# Designing an antibody Fv against Cro

The target is Cro, a small DNA-binding transcriptional regulator. The site considered here combines helix surfaces, a glycine-containing loop and a stretch near the C-terminus.

Target sequence: MSQTSTFQSLVGYFGTQIKTAELLKVDQATVSGWVRGKHGMSPAVALRAQKLTGGAFTAAQLCPSVFTEPPLDEVASQ

Starting Fv: VH: EVHLVESGGALVKPGGSLKLSCAASGFTFSRHSMSWVRQTPDKRLEWVATIFWYNGDTYYPDSVKGQFTISRDNAKNTLYLQMSSLKSEDTAMYYCSIFRNSGVTYWGQGTSVTVSS VL: DVLMTQTPLSLPVSLGDQASISCKSSQSLLYPNNNENLEWYLQKPGQSPKLLVYKVSNRASGVPDRFSGSGSGTDFTLKISRVEAEDLGTYYCFQNLGNKSAFGGGTKLEIK

Backbone model:
């Protein structure tokens, strides 16, 4: 499960790192840092990205430490 | 164990409105996104709405956008579907379900909506 | 909206046959999200749909290993290696993206 591949896909969705930075209201160095794995996306930016992409990228995909749902294991649920 | 129980289905006339409920238990409802799905009499399944748990964002297919409103009450562990301007093509069994990005999901047993003059 | 095209519409079989059901999406699942949210359901008469496979190839709990899912991108397949009587019913694929979810039209698996 690669966070960097998710961010590469997000950049591809918007077109370029520069466009991504502009639309998400961050600087390009921040976007480069996501793609290179230097740091994660903040919760506020993840919510903005979800809204701007119409949910094609969810906040849970972009910032899983904050937005991942609790386990609902199929074995434990039964 | 996960339980989802839909209610509120009825016979309504075209142009009418109806609010469906889904009572949830057995999981942390406030931390899970939820969806509504319907099955029409010809057995087609259609997704009709999703609400995300963390910001309340809602999504709909074009066929019901502006007609249906999904909402939730975390204090009551209840999911809702407000339907307006109902048409005969909205006749279906309506199921609530858990949307999970991680995979495994659950469905209720459904509540029946019939739109007929 | 994403369109899921499922073939065949009806699949008559004899017990013990192999069965194969195809599901094709109008939009690749790889680019905005990988293909992990492609599901298969079986609906038996008088019952609600039941999950068989999630994230393309993972069998749900209690589902026999004669069921296998595969595919990527736009093309997905459910195979049943040896059909048994309890496998009869209607199969649906479901692209469960949350924001643009869509079902296939169904495949009725029935006795020849």

Numbering runs sequentially along each chain. Binder residues are marked VH or VL, and residues without a chain label belong to Cro. All structures and binding effects below are computed, and none has been measured.

At the start, VH lies against L47, Q50 and the stretch from F67 to L72, while VL reaches Y13, the G54–F57 loop and Q61. Each trial is compared with the working design, the best one up to that point.

## The VH loops and their VL neighbour

Trial 1. What does VH R31K do in CDR-H1?

Prediction: Binding is essentially unchanged, and the mutation is not adopted. The arginine hydrogen-bonds to the backbone of T68 and packs against P70. Lysine is also long and positively charged, which may be enough here, although the variant's pose is too uncertain to show whether those contacts survive.

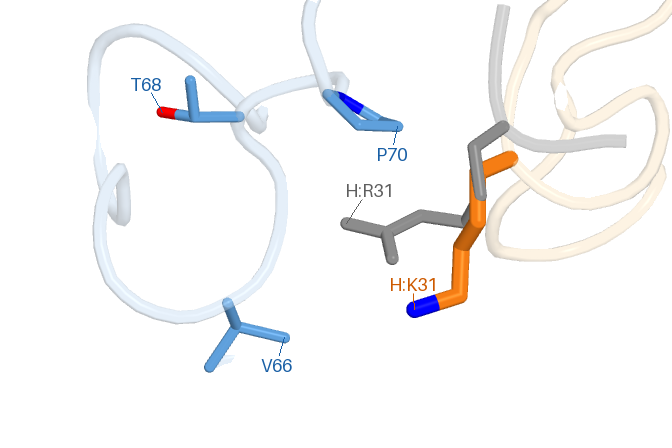
VH R31K beside Cro V66, T68 and P70, with the old side chain in gray, the new one in orange and the target's residues in blue. In every panel, a dashed line is a polar contact in that particular model; the text goes by what most predictions agree on, which may be fewer bonds.

Trial 2. How does the design respond to VH Y54H/R100W?

Prediction: Affinity is lower, so the starting Fv remains the working design. VH Y54 in CDR-H2 rests against L47, Q50, A59 and F67 and hydrogen-bonds to Q50. VH R100 in CDR-H3 lies along E69 and L72 and hydrogen-bonds to the P70 backbone. Histidine offers less nonpolar surface than tyrosine, and tryptophan removes a positive charge next to a glutamate. Either could matter, but the two changes cannot be separated, and neither new residue is reliably placed.

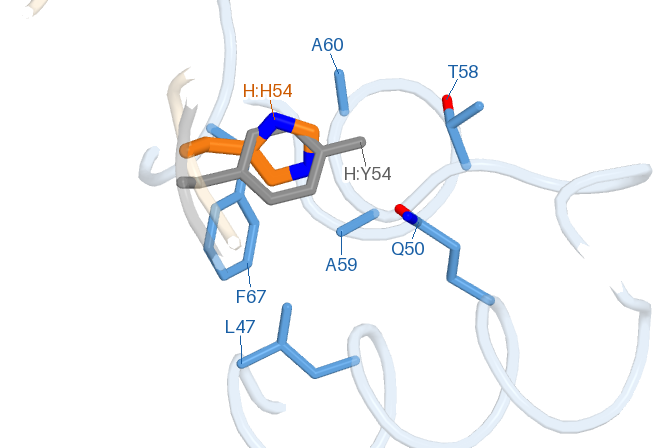
VH Y54H, laid onto the earlier design's pose, with Cro L47, Q50, T58, A59, A60 and F67.

Trial 3. What follows from VH R100W/Y106P?

Prediction: The modelled interface deteriorates, and the pair is set aside. Both original CDR-H3 residues touch L72. Proline removes an aromatic ring and constrains the backbone, which could reshape the loop. VH R100W is common to this trial and the previous one, making it a suspect, but it has a partner each time and there is no dependable pose to consult.

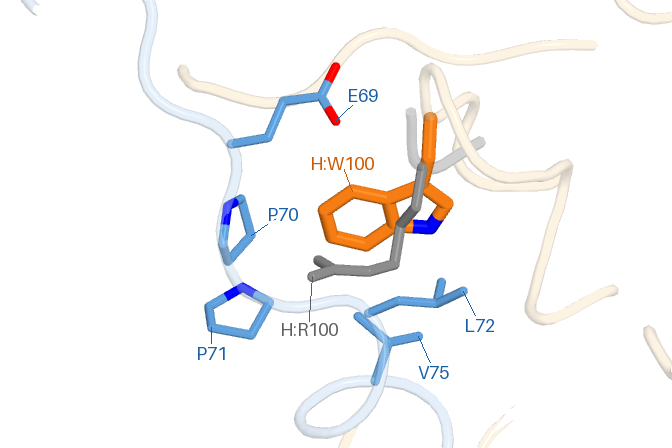
VH R100W near Cro E69, P70, P71, L72 and V75.

Trial 4. What is the effect of VH Y59F in CDR-H2?

Prediction: Binding stays about level, and the tyrosine is kept. It packs against G54, where the lack of a side chain lets a ring approach the backbone. Phenylalanine retains that ring, so the hydroxyl seems to add little at this stage. The variant's own contacts are uncertain.

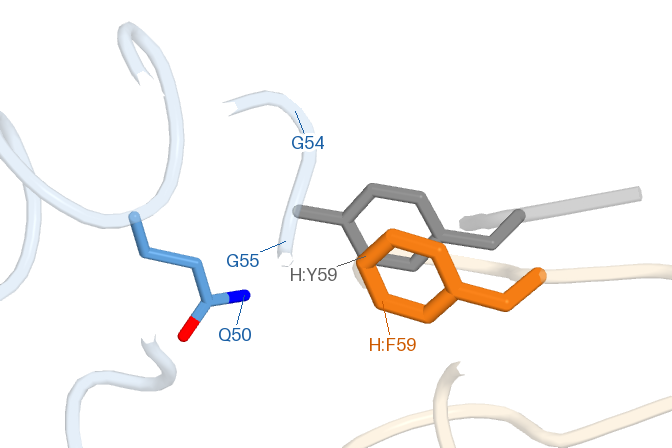
VH Y59F next to Cro Q50, G54 and G55.

Trial 5. How does VH Y54F/VL Y31A fare?

Prediction: The modelled interaction gets weaker, and neither mutation is taken forward. Phenylalanine lacks the hydroxyl that lets VH Y54 hydrogen-bond to Q50. In CDR-L1, VL Y31 packs against Y13 and hydrogen-bonds to its backbone, and alanine is unlikely to do either. With two changes and no trustworthy pose, the loss cannot be assigned to one site.

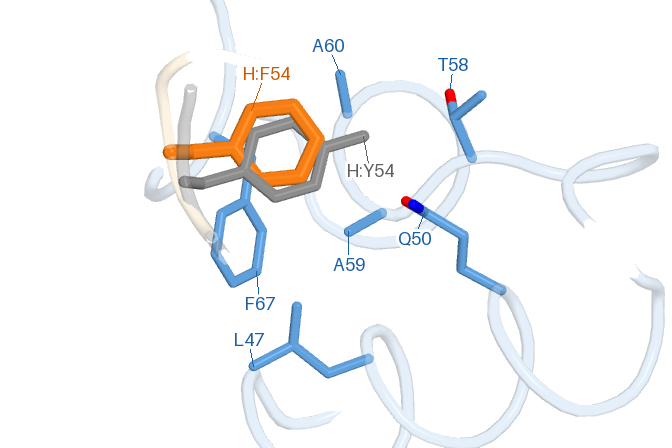
VH Y54F, laid onto the earlier design's pose, among Cro L47, Q50, T58, A59, A60 and F67.

Trial 6. What happens with VL Y31V alone?

Prediction: Affinity hardly moves, and the working design stands. Valine makes no lasting contact with Cro, so the tyrosine's interactions with Y13 appear dispensable. This shifts suspicion in trial 5 toward VH Y54F, without settling it, since alanine and valine need not behave alike.

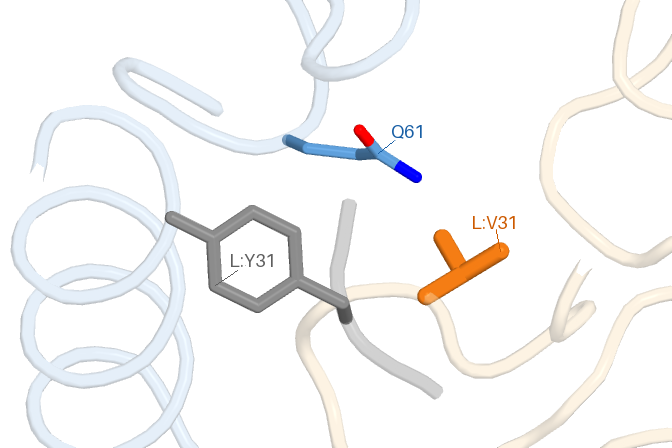
VL Y31V, with the old binder laid onto the new pose and Cro Q61 drawn.

## VH contacts from F67 to L72

Trial 7. What does VH Y106K do at the end of CDR-H3?

Prediction: Binding is about the same, so the tyrosine stays. Its ring packs against L72. Lysine's hydrocarbon stem might substitute, and its charge could suit the nearby D73 and E74, but the pose is too poorly defined to confirm either. An aromatic residue does not seem necessary here.

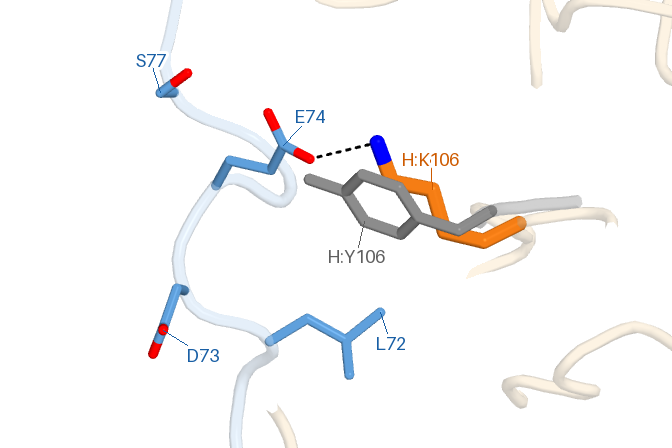
VH Y106K with Cro L72, D73, E74 and S77.

Trial 8. What comes of VH W53Y in CDR-H2?

Prediction: Binding is reduced, and tryptophan is retained. Its broad double ring packs against F67. Tyrosine is aromatic too, but smaller and tipped with a hydroxyl, so it may cover this nonpolar side chain less well. No reliable pose is available to check that inference.

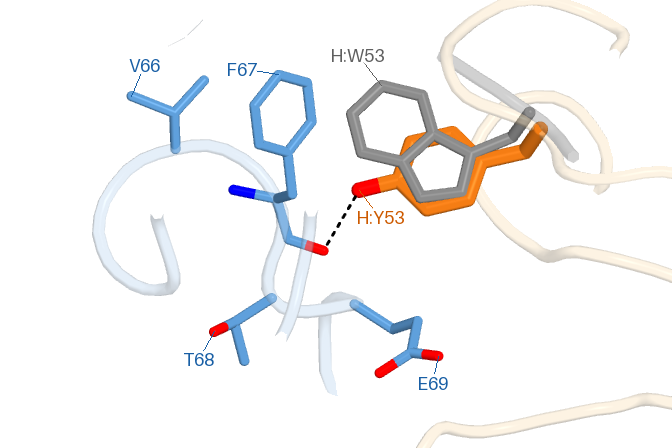
VH W53Y beside Cro V66, F67, T68 and E69.

Trial 9. How does VH F27S affect the complex?

Prediction: Affinity is lower, and the mutation is dropped. VH F27 in CDR-H1 is one of several residues clustered around L72. A small, polar serine would leave less nonpolar surface against that leucine. Phenylalanine here also commonly supports the fold of the loop, and the uncertain pose leaves both explanations open.

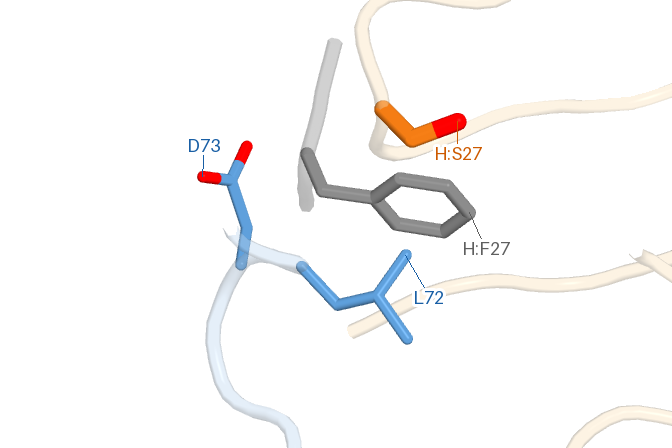
VH F27S near Cro L72 and D73.

Trial 10. What is the result of VH W53V?

Prediction: The modelled interaction weakens, leaving the working design as it was. Valine is nonpolar but short, and may not reach F67, though its placement is unresolved. Together with trial 8, this suggests that the position benefits from tryptophan's size and shape, with neither aromatic character nor hydrophobicity sufficient alone.

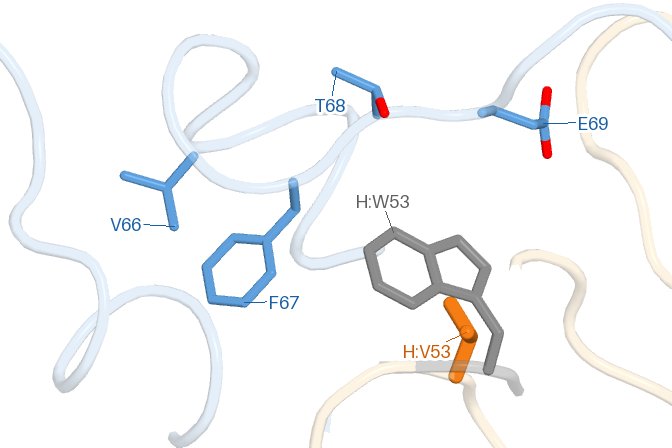
VH W53V alongside Cro V66, F67, T68 and E69.

Trial 11. What does VH N101R bring to CDR-H3?

Prediction: The modelled interface deteriorates, and asparagine stays. VH N101 hydrogen-bonds to E69 through its backbone. A positive charge might seem a natural partner for that glutamate, but a much longer side chain could crowd the site or disturb the loop that presents the backbone. Without a credible pose, this remains an inference.

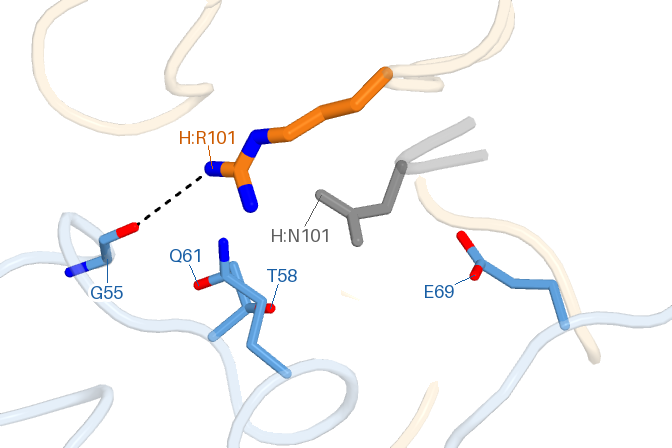
VH N101R among Cro G55, T58, Q61 and E69.

## The VL loops and the base of CDR-H3

Trial 12. What is the effect of VL N33H in CDR-L1?

Prediction: Affinity is higher, and this variant becomes the working design. The asparagine hydrogen-bonds to Q61. Histidine instead hydrogen-bonds to the backbone of A56 and packs against F57. Combining a polar contact with ring packing plausibly suits this loop, which offers both an exposed backbone and an aromatic side chain.

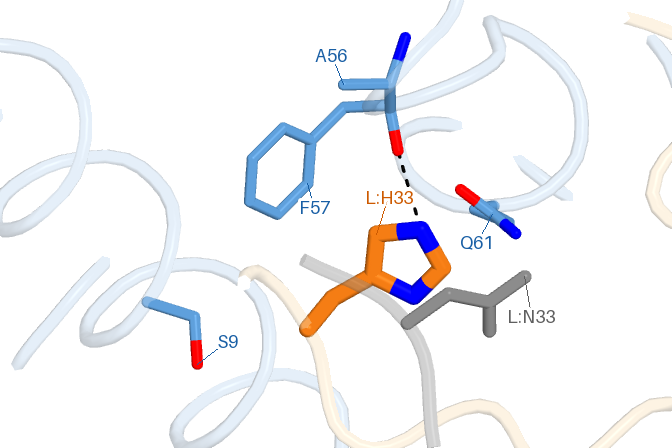
VL N33H with Cro S9, A56, F57 and Q61.

Trial 13. What happens when VL N99F is added in CDR-L3?

Prediction: Binding is greatly improved, and the mutation joins VL N33H in the working design. The asparagine touches G55 and hydrogen-bonds to the backbones of G54 and G55. Phenylalanine spreads its packing across Q50, G55 and T58, with a backbone-to-backbone hydrogen bond to G55. A flat ring probably fits well over the open surface that glycine leaves.

The pose also shifts. VH F52 leaves T58 for L47 and A59, and VH Y59 gains packing against Q50. VH H32 loses its contact with E69, and VH Y54 its hydrogen bond to Q50, so that bond is not essential in this arrangement. The predicted gain may reflect the whole rearrangement as much as the ring itself.

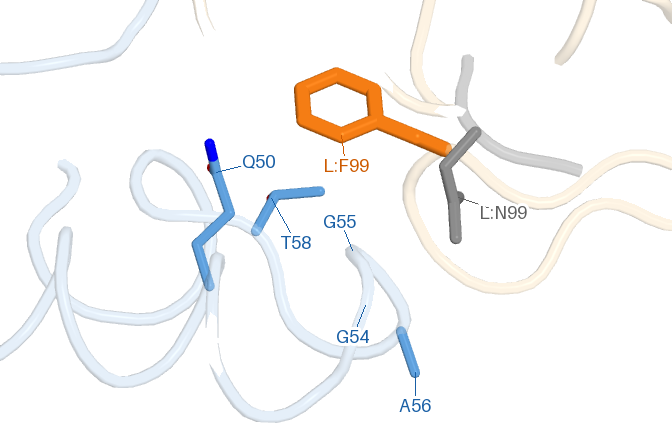
VL N99F against Cro Q50, G54, G55, A56 and T58.

Trial 14. How does the working design respond to VH I98L/VL N96K?

Prediction: The modelled interaction gets stronger, and both mutations are carried forward. At the base of CDR-H3, VH I98 packs against L72, whereas leucine only grazes it. Position 96 in CDR-L3 has no persistent contact with Cro as either asparagine or lysine. These direct contacts do not explain the gain, and neither mutation can be credited alone.

An indirect adjustment of the loops is possible. VH V2 now packs against L72, VH H32 against E69 and VH N101 against T58. Meanwhile VH F52 loses A59, and VL P32 loses both its packing with Y13 and a backbone hydrogen bond to S9.

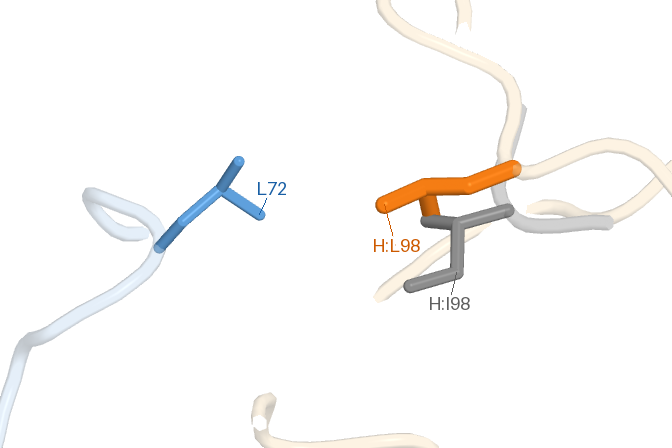
VH I98L next to Cro L72.

Trial 15. What does VL H33D do?

Prediction: Binding is effectively unchanged, so histidine remains. In the working design it now packs against T6, F57 and Q61, and aspartate trades those contacts for a hydrogen bond to S5. VL G98 gains a backbone-to-backbone hydrogen bond with A56, while VH N101 loses packing with E69 and VL Y31 with Y13 and A56. The exchanges seem to balance, suggesting that a ring is only one way to fill this position.

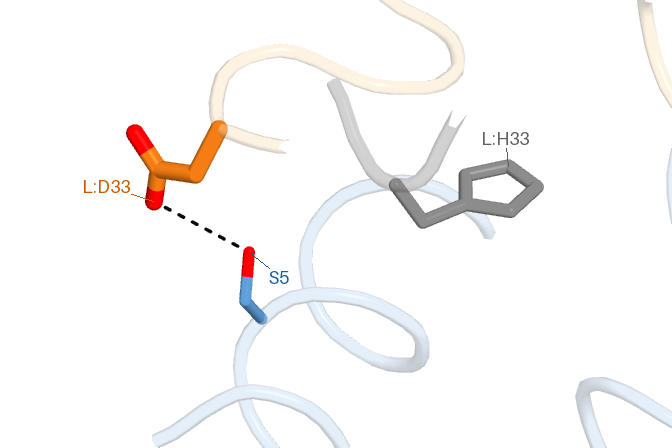
VL H33D, with the old binder laid onto the new pose and Cro S5 drawn.

## The interface as a whole

The best design is the one from trial 14, carrying VH I98L and VL N33H/N96K/N99F. Its predicted binding is far stronger than that of the starting Fv, and its interface is modelled with confidence.

Final Fv: VH: EVHLVESGGALVKPGGSLKLSCAASGFTFSRHSMSWVRQTPDKRLEWVATIFWYNGDTYYPDSVKGQFTISRDNAKNTLYLQMSSLKSEDTAMYYCSLFRNSGVTYWGQGTSVTVSS VL: DVLMTQTPLSLPVSLGDQASISCKSSQSLLYPHNNENLEWYLQKPGQSPKLLVYKVSNRASGVPDRFSGSGSGTDFTLKISRVEAEDLGTYYCFQKLGFKSAFGGGTKLEIK

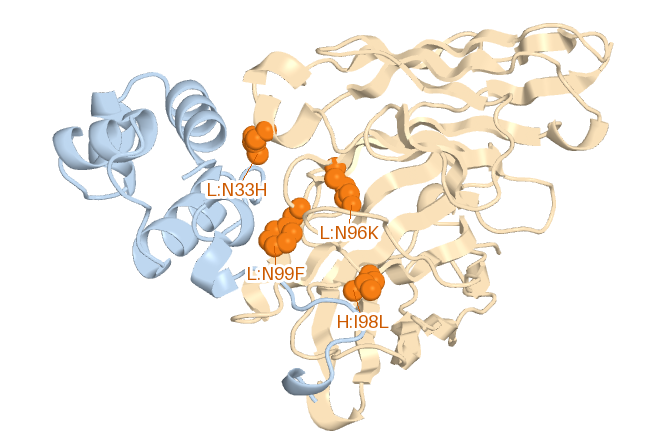
The whole final complex, with Cro in pale blue, the binder in pale orange and the side chains that differ from the start as orange spheres.

The predictions favor broad rings over the middle of the Cro site. The clearest case is phenylalanine at VL 99, lying across Q50, G55 and T58. Beside it, VH F52, W53 and Y54 cover F67, with VH F52 and Y54 also reaching L47, and VH Y59 hydrogen-bonds to Q50. VH 53 does better as tryptophan than as tyrosine or valine.

Toward the C-terminus, the models favor enclosing L72, which is surrounded by VH V2, F27, H32, R100 and Y106. They also favor keeping the compact, polar VH N101, which in the final design hydrogen-bonds to T58 and E69. At VL 33, histidine is preferred to asparagine, and aspartate later does about as well. VH I98L and VL N96K are supported only as a pair.

In the starting design, the predictions tolerate lysine at VH 31 or 106, phenylalanine at VH 59 and valine at VL 31. They argue against shrinking VH W53, putting serine at VH 27 or putting arginine at VH 101. Replacing VH Y54 or R100 also calls for caution, although that evidence comes entirely from paired mutations.